Engineer: The target is a bacterial DUF503 domain-containing protein. Its site is a stretch of beta sheet bordered by loops and helices, and the binder is a 64-residue, three-helix minibinder.

Target sequence: MPVVGLLSLELYLPNASSLKEKRMVLRSVKDRLRKFNIAIAETDHHNLWQRARLDVVAISTDTKTVDQALAAAENEIERVYPGLVCNSRVEFLT

Starting binder: MSELEKAAKKLASIAKKFAKLEGGSKEEIEKLRNEFKKYARKAGKILSNADDEDYEKLWKILNA

Computed backbone of the complex, before any changes:
Amino acid sequence: MPVVGLLSLELYLPNASSLKEKRMVLRSVKDRLRKFNIAIAETDHHNLWQRARLDVVAISTDTKTVDQALAAAENEIERVYPGLVCNSRVEFLT
Amino acid sequence: MSELEKAAKKLASIAKKFAKLEGGSKEEIEKLRNEFKKYARKAGKILSNADDEDYEKLWKILNA
Repeated sequence: MPVVGLLSLELYLPNASSLKEKRMVLRSVKDRLRKFNIAIAETDHHNLWQRARLDVVAISTDTKTVDQALAAAENEIERVYPGLVCNSRVEFLT
Repeated sequence: MSELEKAAKKLASIAKKFAKLEGGSKEEIEKLRNEFKKYARKAGKILSNADDEDYEKLWKILNA
């Protein structure tokens, strides 16, 4: 049975002073997550300097692998940018 | 091109549309988000019959 998980992250960037600065942070996040088997897209708040929404998708044949991939992605963001994630939610799309 | 590669390329295309989105309406954002979820589900169904090599090809396409 295929398992598709969606991690929705609300990011808060209180020190961003431009869309360019926000995009640099988001690029760094995306680059660091490339080592995990996940897909990532910025899915809201495109015109706001201090907010972003990222949706992260993991796909596997079992729920545990999906959970581990999504947790690893969120943990990496918290490790590199403590406090960037102000809210997170996991949804299974299967 | 395999069905998996087509689905993966569609996911990557939608993610790129999000990355370039400026001033999109709530309706446009919601439509793209629903398409992203739709193709994630499609990729999952295709992978239910895939081997490890196909799984790695999916992620190569998505991270390109």

Analyst: Every structure and binding effect here is computed, not measured. Each design mutates the best binder so far, the template.

Engineer: Predict the consequence of F18L+S48A for target engagement.

Analyst: Probably stronger engagement, so this becomes the template. Binder Leu18 keeps the phenylalanine's contact with target Glu42 and backbone hydrogen bond to His46, but gives up Ala41 and Thr43. Binder Ala48 rests on target Pro2 as serine does. New packing elsewhere, including binder Ile29 on target His46, may explain the gain.

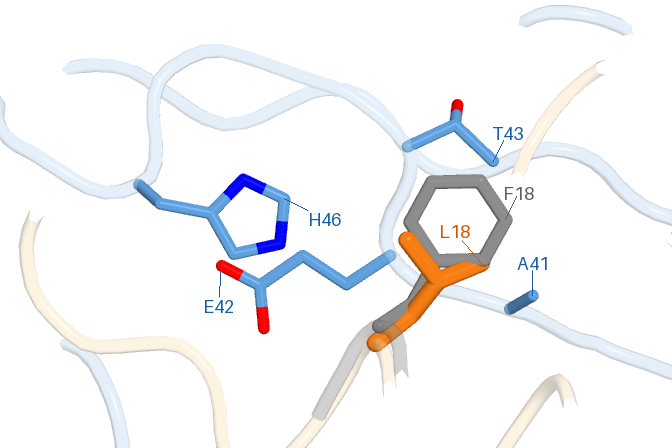
F18L beside target Ala41, Glu42, Thr43 and His46, with the old side chain gray, the new one orange and target residues blue. The close-ups each come from a single predicted structure, whose polar contacts are dashed; the discussion ignores those that don't recur across predictions.

Engineer: True or false: L18H+R41M+L58N strengthens binding.

Analyst: False; predicted binding gets far weaker. In the template, binder Leu18 meets target Glu42, binder Arg41 lies against target Leu93, and binder Leu58 grazes target Ile59. Making both leucines polar may hurt, but the variant cannot be placed reliably enough to tell.

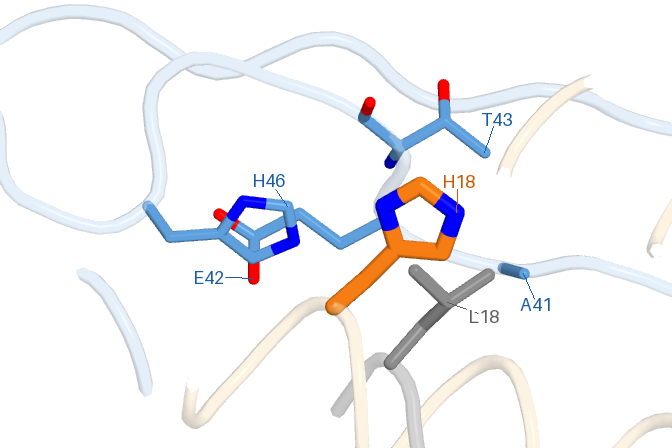
L18H near target Glu42 and His46.

Engineer: I need a binder at least as good as the template. Does A19I+F36R+L47I clear that bar?

Analyst: No, it is predicted to fall far short, with no dependable binding geometry. Binder Phe36 normally covers target Ala39, Ile40, Ala41 and Val57. A charged arginine on that nonpolar patch is a plausible cause, though the other mutations may contribute.

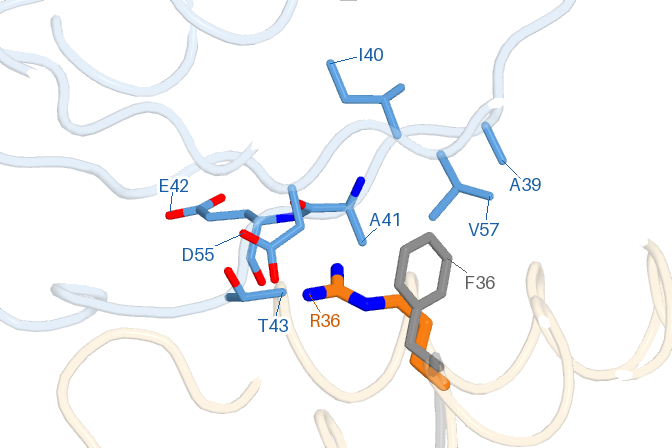
F36R laid onto the template's pose, near target Ala39, Ala41 and Val57.

Engineer: Good or bad for binding: G44V+W59N?

Analyst: Very bad in the prediction, and the pose is uncertain. The template's Trp59 spans target Asn37, Ile38, Ala39, Ala58 and Ile59, a surface asparagine probably cannot cover. Valine might also crowd the spot where binder Gly44 approaches target Pro2 and Val4.

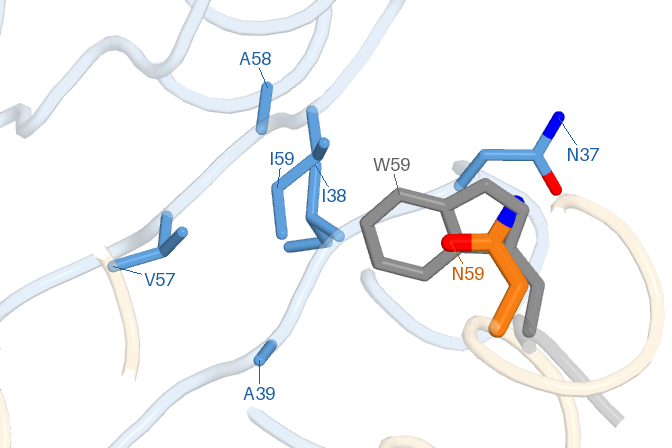
W59N near target Asn37, Ala39 and Ile59.

Engineer: Could K31R+R41K+Y55F cost the binder some of its grip?

Analyst: No, the modelled grip stays about as before, and the template stands. Binder Phe55 trades tyrosine's hydrogen bond to the target Ile59 backbone for packing on target Ile59, Ser60 and Thr61. Binder Lys41 meets target Leu93 as arginine does, and binder position 31 makes no lasting contact either way.

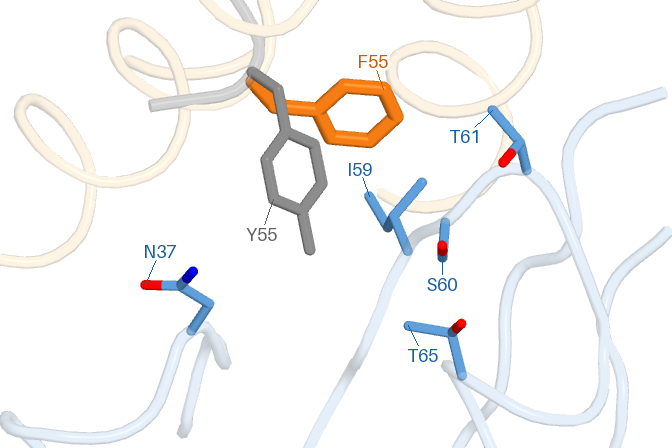
Y55F near target Ile59, Ser60 and Thr61.

Engineer: What does A40K+L47F do to target engagement?

Analyst: It probably weakens it greatly. The template's Ala40 and Leu47 sit against target Val57 and Ile59, respectively. A long, charged lysine or a bulky ring may fit poorly on that hydrophobic strand, but no trustworthy pose confirms this.

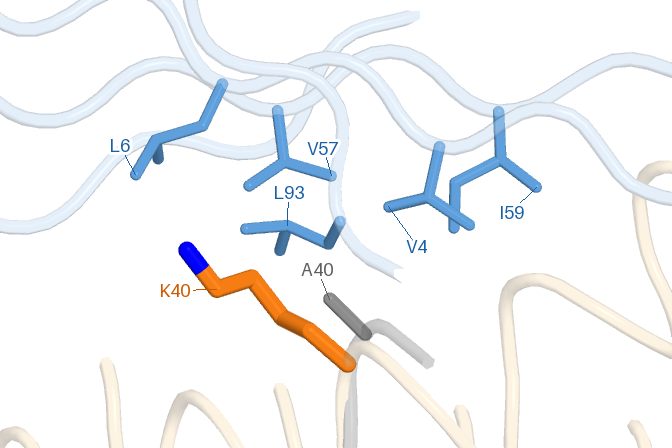
A40K laid onto the template's pose, near target Val57 and Ile59.

Engineer: True or false: L18R+I29Y strengthens binding.

Analyst: False; computed binding is far weaker. The template's Leu18 and Ile29 both contact target His46. Larger side chains could crowd that loop, although the variant's placement is unresolved.

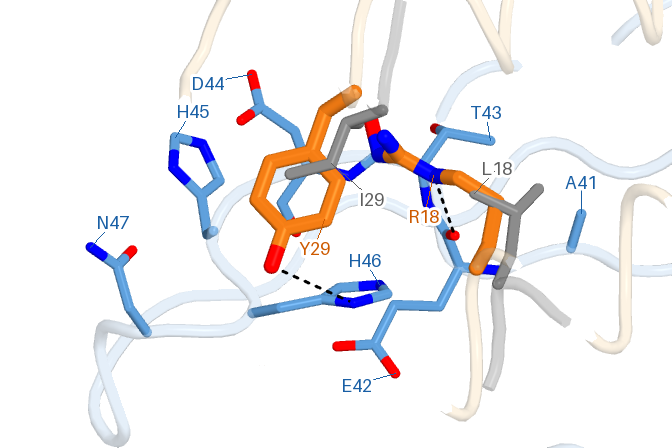
L18R+I29Y near target Glu42, His46 and Asn47.

Engineer: Does A19N+L62V at least match the template?

Analyst: Yes, and it is predicted to surpass it by far, becoming the new template. Binder Ala19 only brushes the target, whereas Asn19 hydrogen-bonds to target Lys30 and the backbone of Ile40 and Glu42. An amide both donates and accepts hydrogen bonds, which suits exposed strand backbone. Binder Val62 keeps leucine's contact with target Ala39. The new bonds are an appealing explanation, but neither mutation is tested alone.

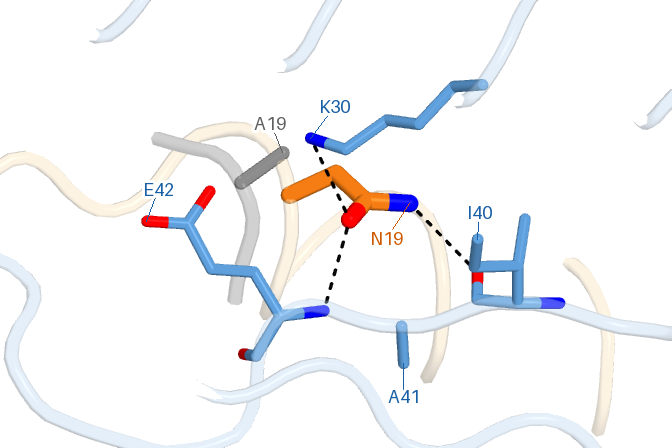
A19N near target Lys30, Ile40 and Glu42.

Engineer: Is L18T+V62K good or bad for binding?

Analyst: Bad, by a large predicted margin. Binder Thr18 keeps leucine's contacts and adds a hydrogen bond to the target Glu42 backbone, but binder Lys62 loses valine's hold on target Ala39. That lost nonpolar contact seems the likelier cause.

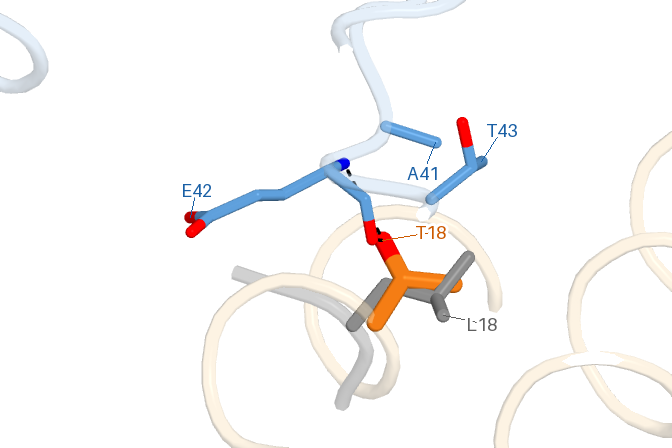
L18T near target Ala41, Glu42 and Thr43.

Engineer: Could Y55L+W59L loosen the grip?

Analyst: Yes, the modelled grip loosens sharply. Binder Tyr55 lies against target Asn37 and Ser60, while Leu55 hardly reaches the surface. Of the tryptophan's broad footprint, binder Leu59 retains only target Asn37. Hydrophobicity without the rings' breadth appears insufficient.

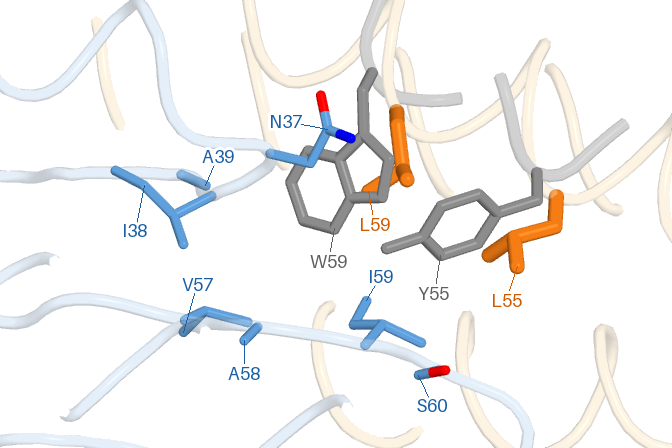
Y55L+W59L near target Asn37, Ile59 and Ser60.

Engineer: Predict how A43W+A64Q affects engagement.

Analyst: Probably much weaker engagement. Binder Trp43 presses on target Ile59, which alanine only skims, and binder Gln64 loses a faint touch on target Arg34. Meanwhile binder Leu58 leaves target Ile59 and binder Tyr55 leaves target Ser60, so the added ring may displace its neighbours.

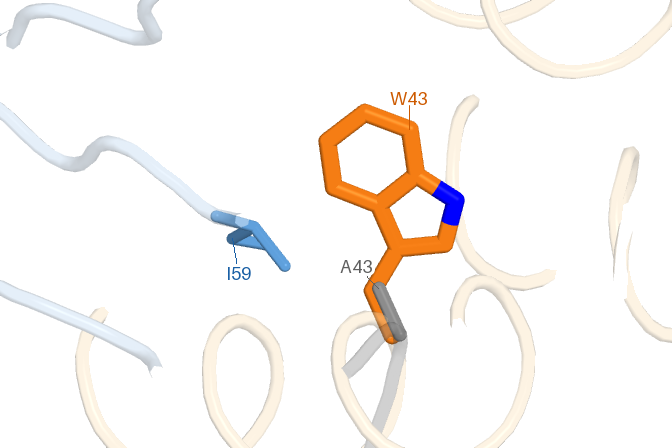
A43W beside target Ile59.

Engineer: True or false: L18A+W59L improves binding.

Analyst: False; binding is expected to weaken greatly. Binder Ala18 keeps the backbone bond to target His46 but drops target Ala41. Binder Leu59 again reaches only target Asn37, which points toward the missing tryptophan as the main cost.

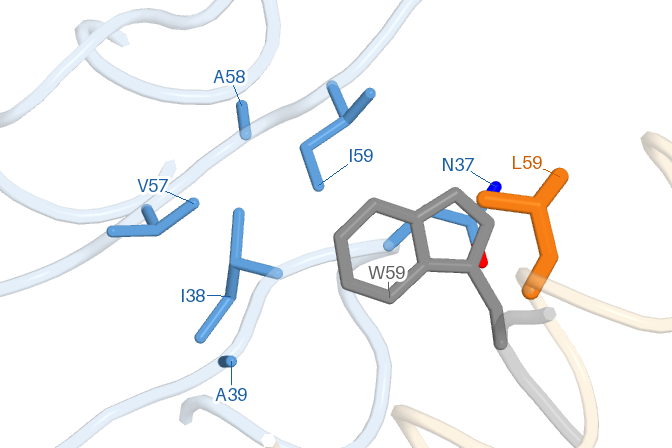
W59L near target Asn37, Ala39 and Ile59.

Engineer: With the template as the bar, does Y55H+W59L clear it?

Analyst: No, it falls far short in the prediction. Binder His55 touches target Thr61 instead of Asn37 and Ser60, and binder Leu59 shows the same shrunken footprint. W59L fares poorly with three different partners, strengthening the case against it.

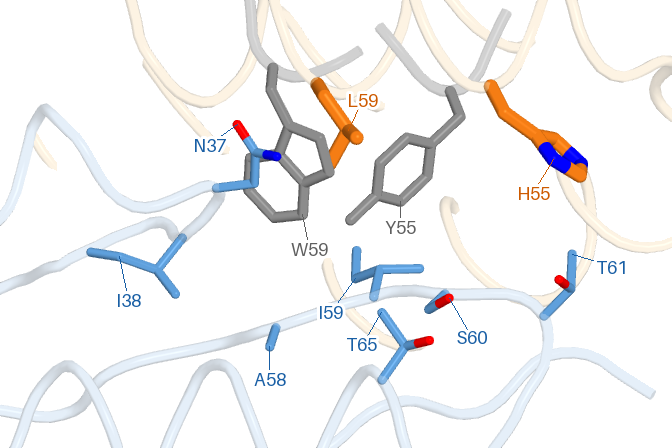
Y55H+W59L near target Asn37, Ser60 and Thr61.

Engineer: Good or bad for binding: L21H+V62N?

Analyst: Very bad, as computed. Binder His21 meets target His46 as leucine does, but binder Asn62 leaves target Ala39 and merely grazes Ile38. Binder Trp59 also loses both those residues, suggesting that a nonpolar side chain at 62 helps seat the tryptophan.

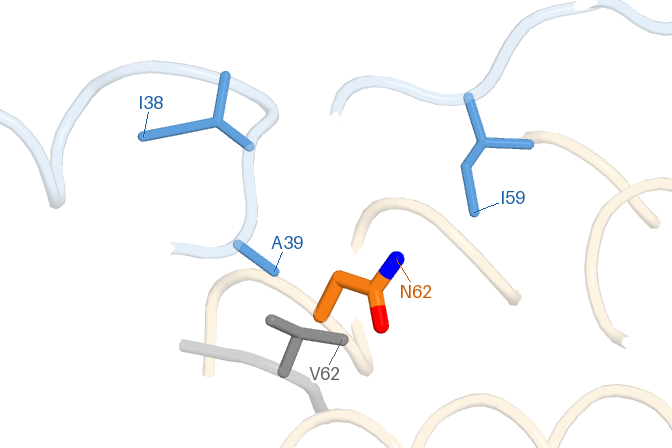
V62N near target Ile38, Ala39 and Ile59.

Engineer: Could N19A+R33Y+G44A cost some grip?

Analyst: No, the predicted grip is about the same, so the template stays. Binder Ala19 forfeits asparagine's hydrogen bonds. Binder Tyr33 swaps arginine's bond to the target Thr43 backbone for one to Asp55, and removes a positive charge near target Arg53. Binder Ala44 settles on target Pro2, which glycine scarcely reaches. Gains and losses may cancel.

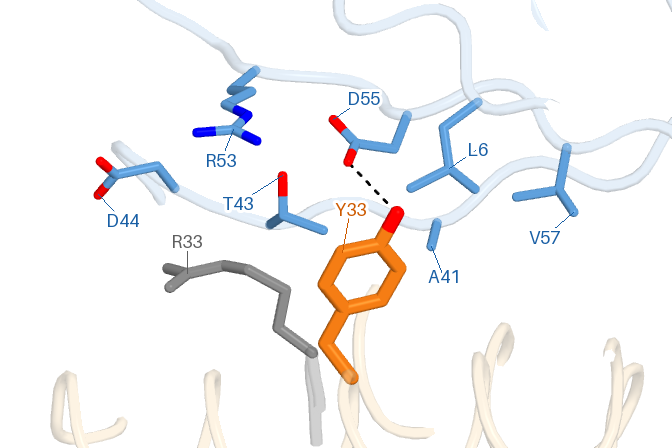
R33Y near target Thr43, Arg53 and Asp55.

Engineer: What consequence does L18G+N19S+A64R have for engagement?

Analyst: Probably little change, and the template is kept. Binder Gly18 retains the backbone bond to target His46 but loses Ala41, binder Ser19 lacks asparagine's bonds, and binder Arg64 only skims target Arg34, like alanine. New packing, such as binder Ala15 on target Ala41, may compensate. Neither Leu18 nor Asn19 appears indispensable to the binder.

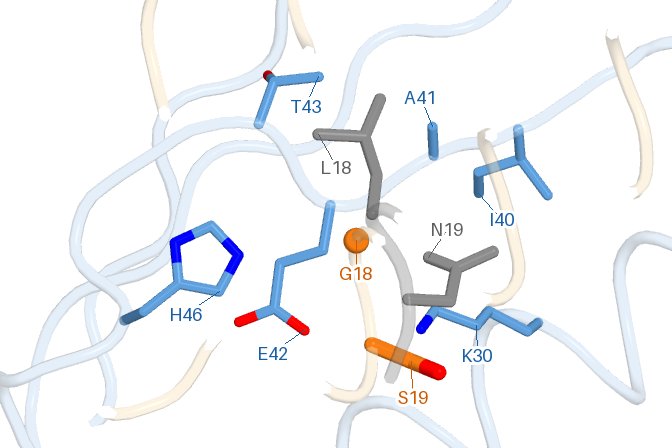
L18G+N19S near target Lys30, Glu42 and His46.

Engineer: True or false: L21A+Y55F strengthens binding.

Analyst: False; predicted binding gets weaker. Binder Ala21 still touches target His46, while binder Phe55 keeps target Ser60 but loses Asn37. Binder Asn19 also drops its bond to target Ile40. These losses may add up, though Y55F is tolerated in an earlier combination.

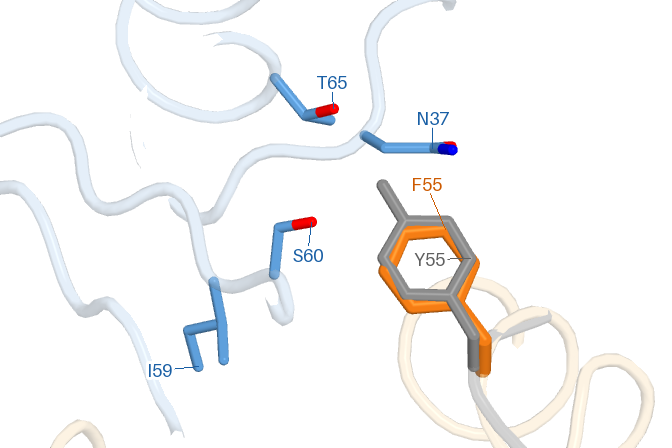
Y55F near target Asn37, Ser60 and Thr65.

Engineer: Is F36Y+A40I+W59Y at least as good as the template?

Analyst: No, it is computed to fall far short. Binder Tyr36 keeps target Ala41 but loses Ala39, Asp55 and Val57, while binder Ile40 stays on target Val57. Binder Tyr59 hydrogen-bonds to the backbone of target Asn37 and Ile59, yet no longer packs against Ala39, Ala58 or Ile59. The new bonds apparently cannot repay the lost packing.

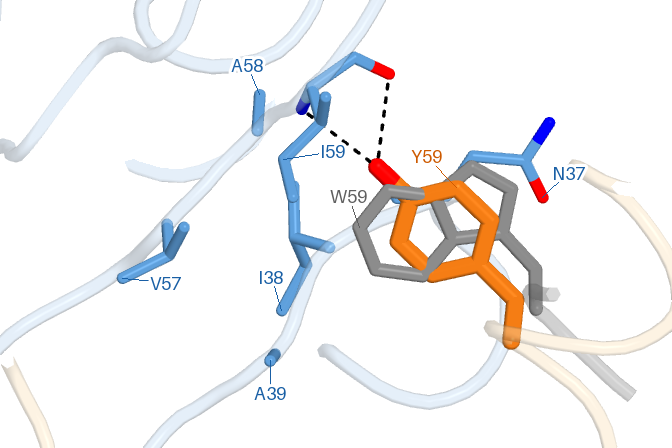
W59Y near target Asn37, Ile38 and Ile59.

Engineer: Good or bad for binding: L21A+R41K+A50G?

Analyst: Good, by the prediction, and it becomes the template. Binder Ala21 and Lys41 preserve the contacts with target His46 and Leu93, respectively, and binder position 50 stays off the interface, so direct contacts don't explain the gain. The loops may settle differently: binder Gly23 gains a backbone hydrogen bond to target Asn47, and binder Ala48 reaches target Met1.

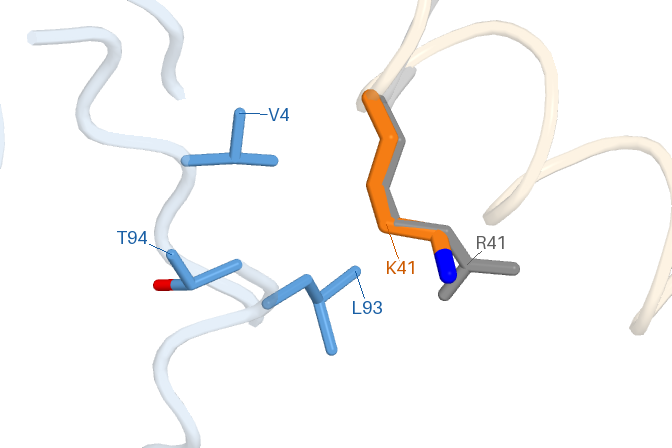
R41K near target Val4, Leu93 and Thr94.

Engineer: Which design is best overall?

Analyst: That one, predicted to bind far better than the start, with a confidently modelled interface. It carries F18L+A19N+L21A+R41K+S48A+A50G+L62V.

Final binder: MSELEKAAKKLASIAKKLNKAEGGSKEEIEKLRNEFKKYAKKAGKILANGDDEDYEKLWKIVNA

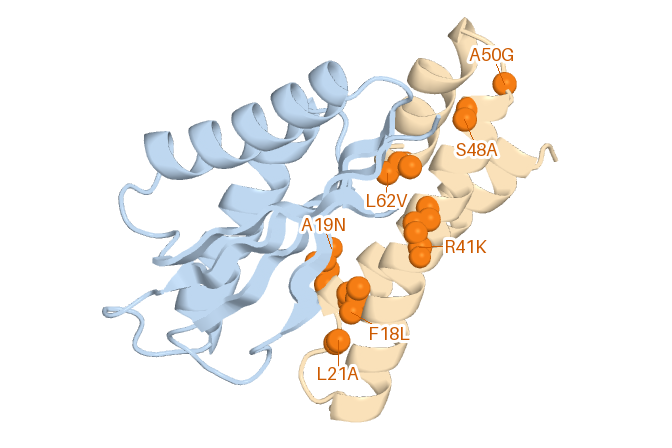
The whole final complex, with the target pale blue, the binder pale orange and side chains that differ from the start as orange spheres.

Engineer: What does this target want from a binder?

Analyst: The predictions favor broad nonpolar cover over target Ala39, Ala41, Val57 and Ile59. On the binder, that means large aromatics, Phe36 and Trp59, supported by small Ala40 and aliphatic Leu47 and Val62. Around that core they favor binder Asn19 bonding to target Lys30 and the strand backbone, binder Tyr55 near target Asn37 and Ser60, and a long lysine or arginine at binder position 41 against target Leu93. This rim is more forgiving, and the bond from binder position 18 to target His46 needs only backbone.

Because the mutations come in groups, individual blame is an inference. Still, the predictions argue against shrinking binder Trp59, putting polar or charged groups at binder positions 36 and 62, and adding bulk at 40 or 43.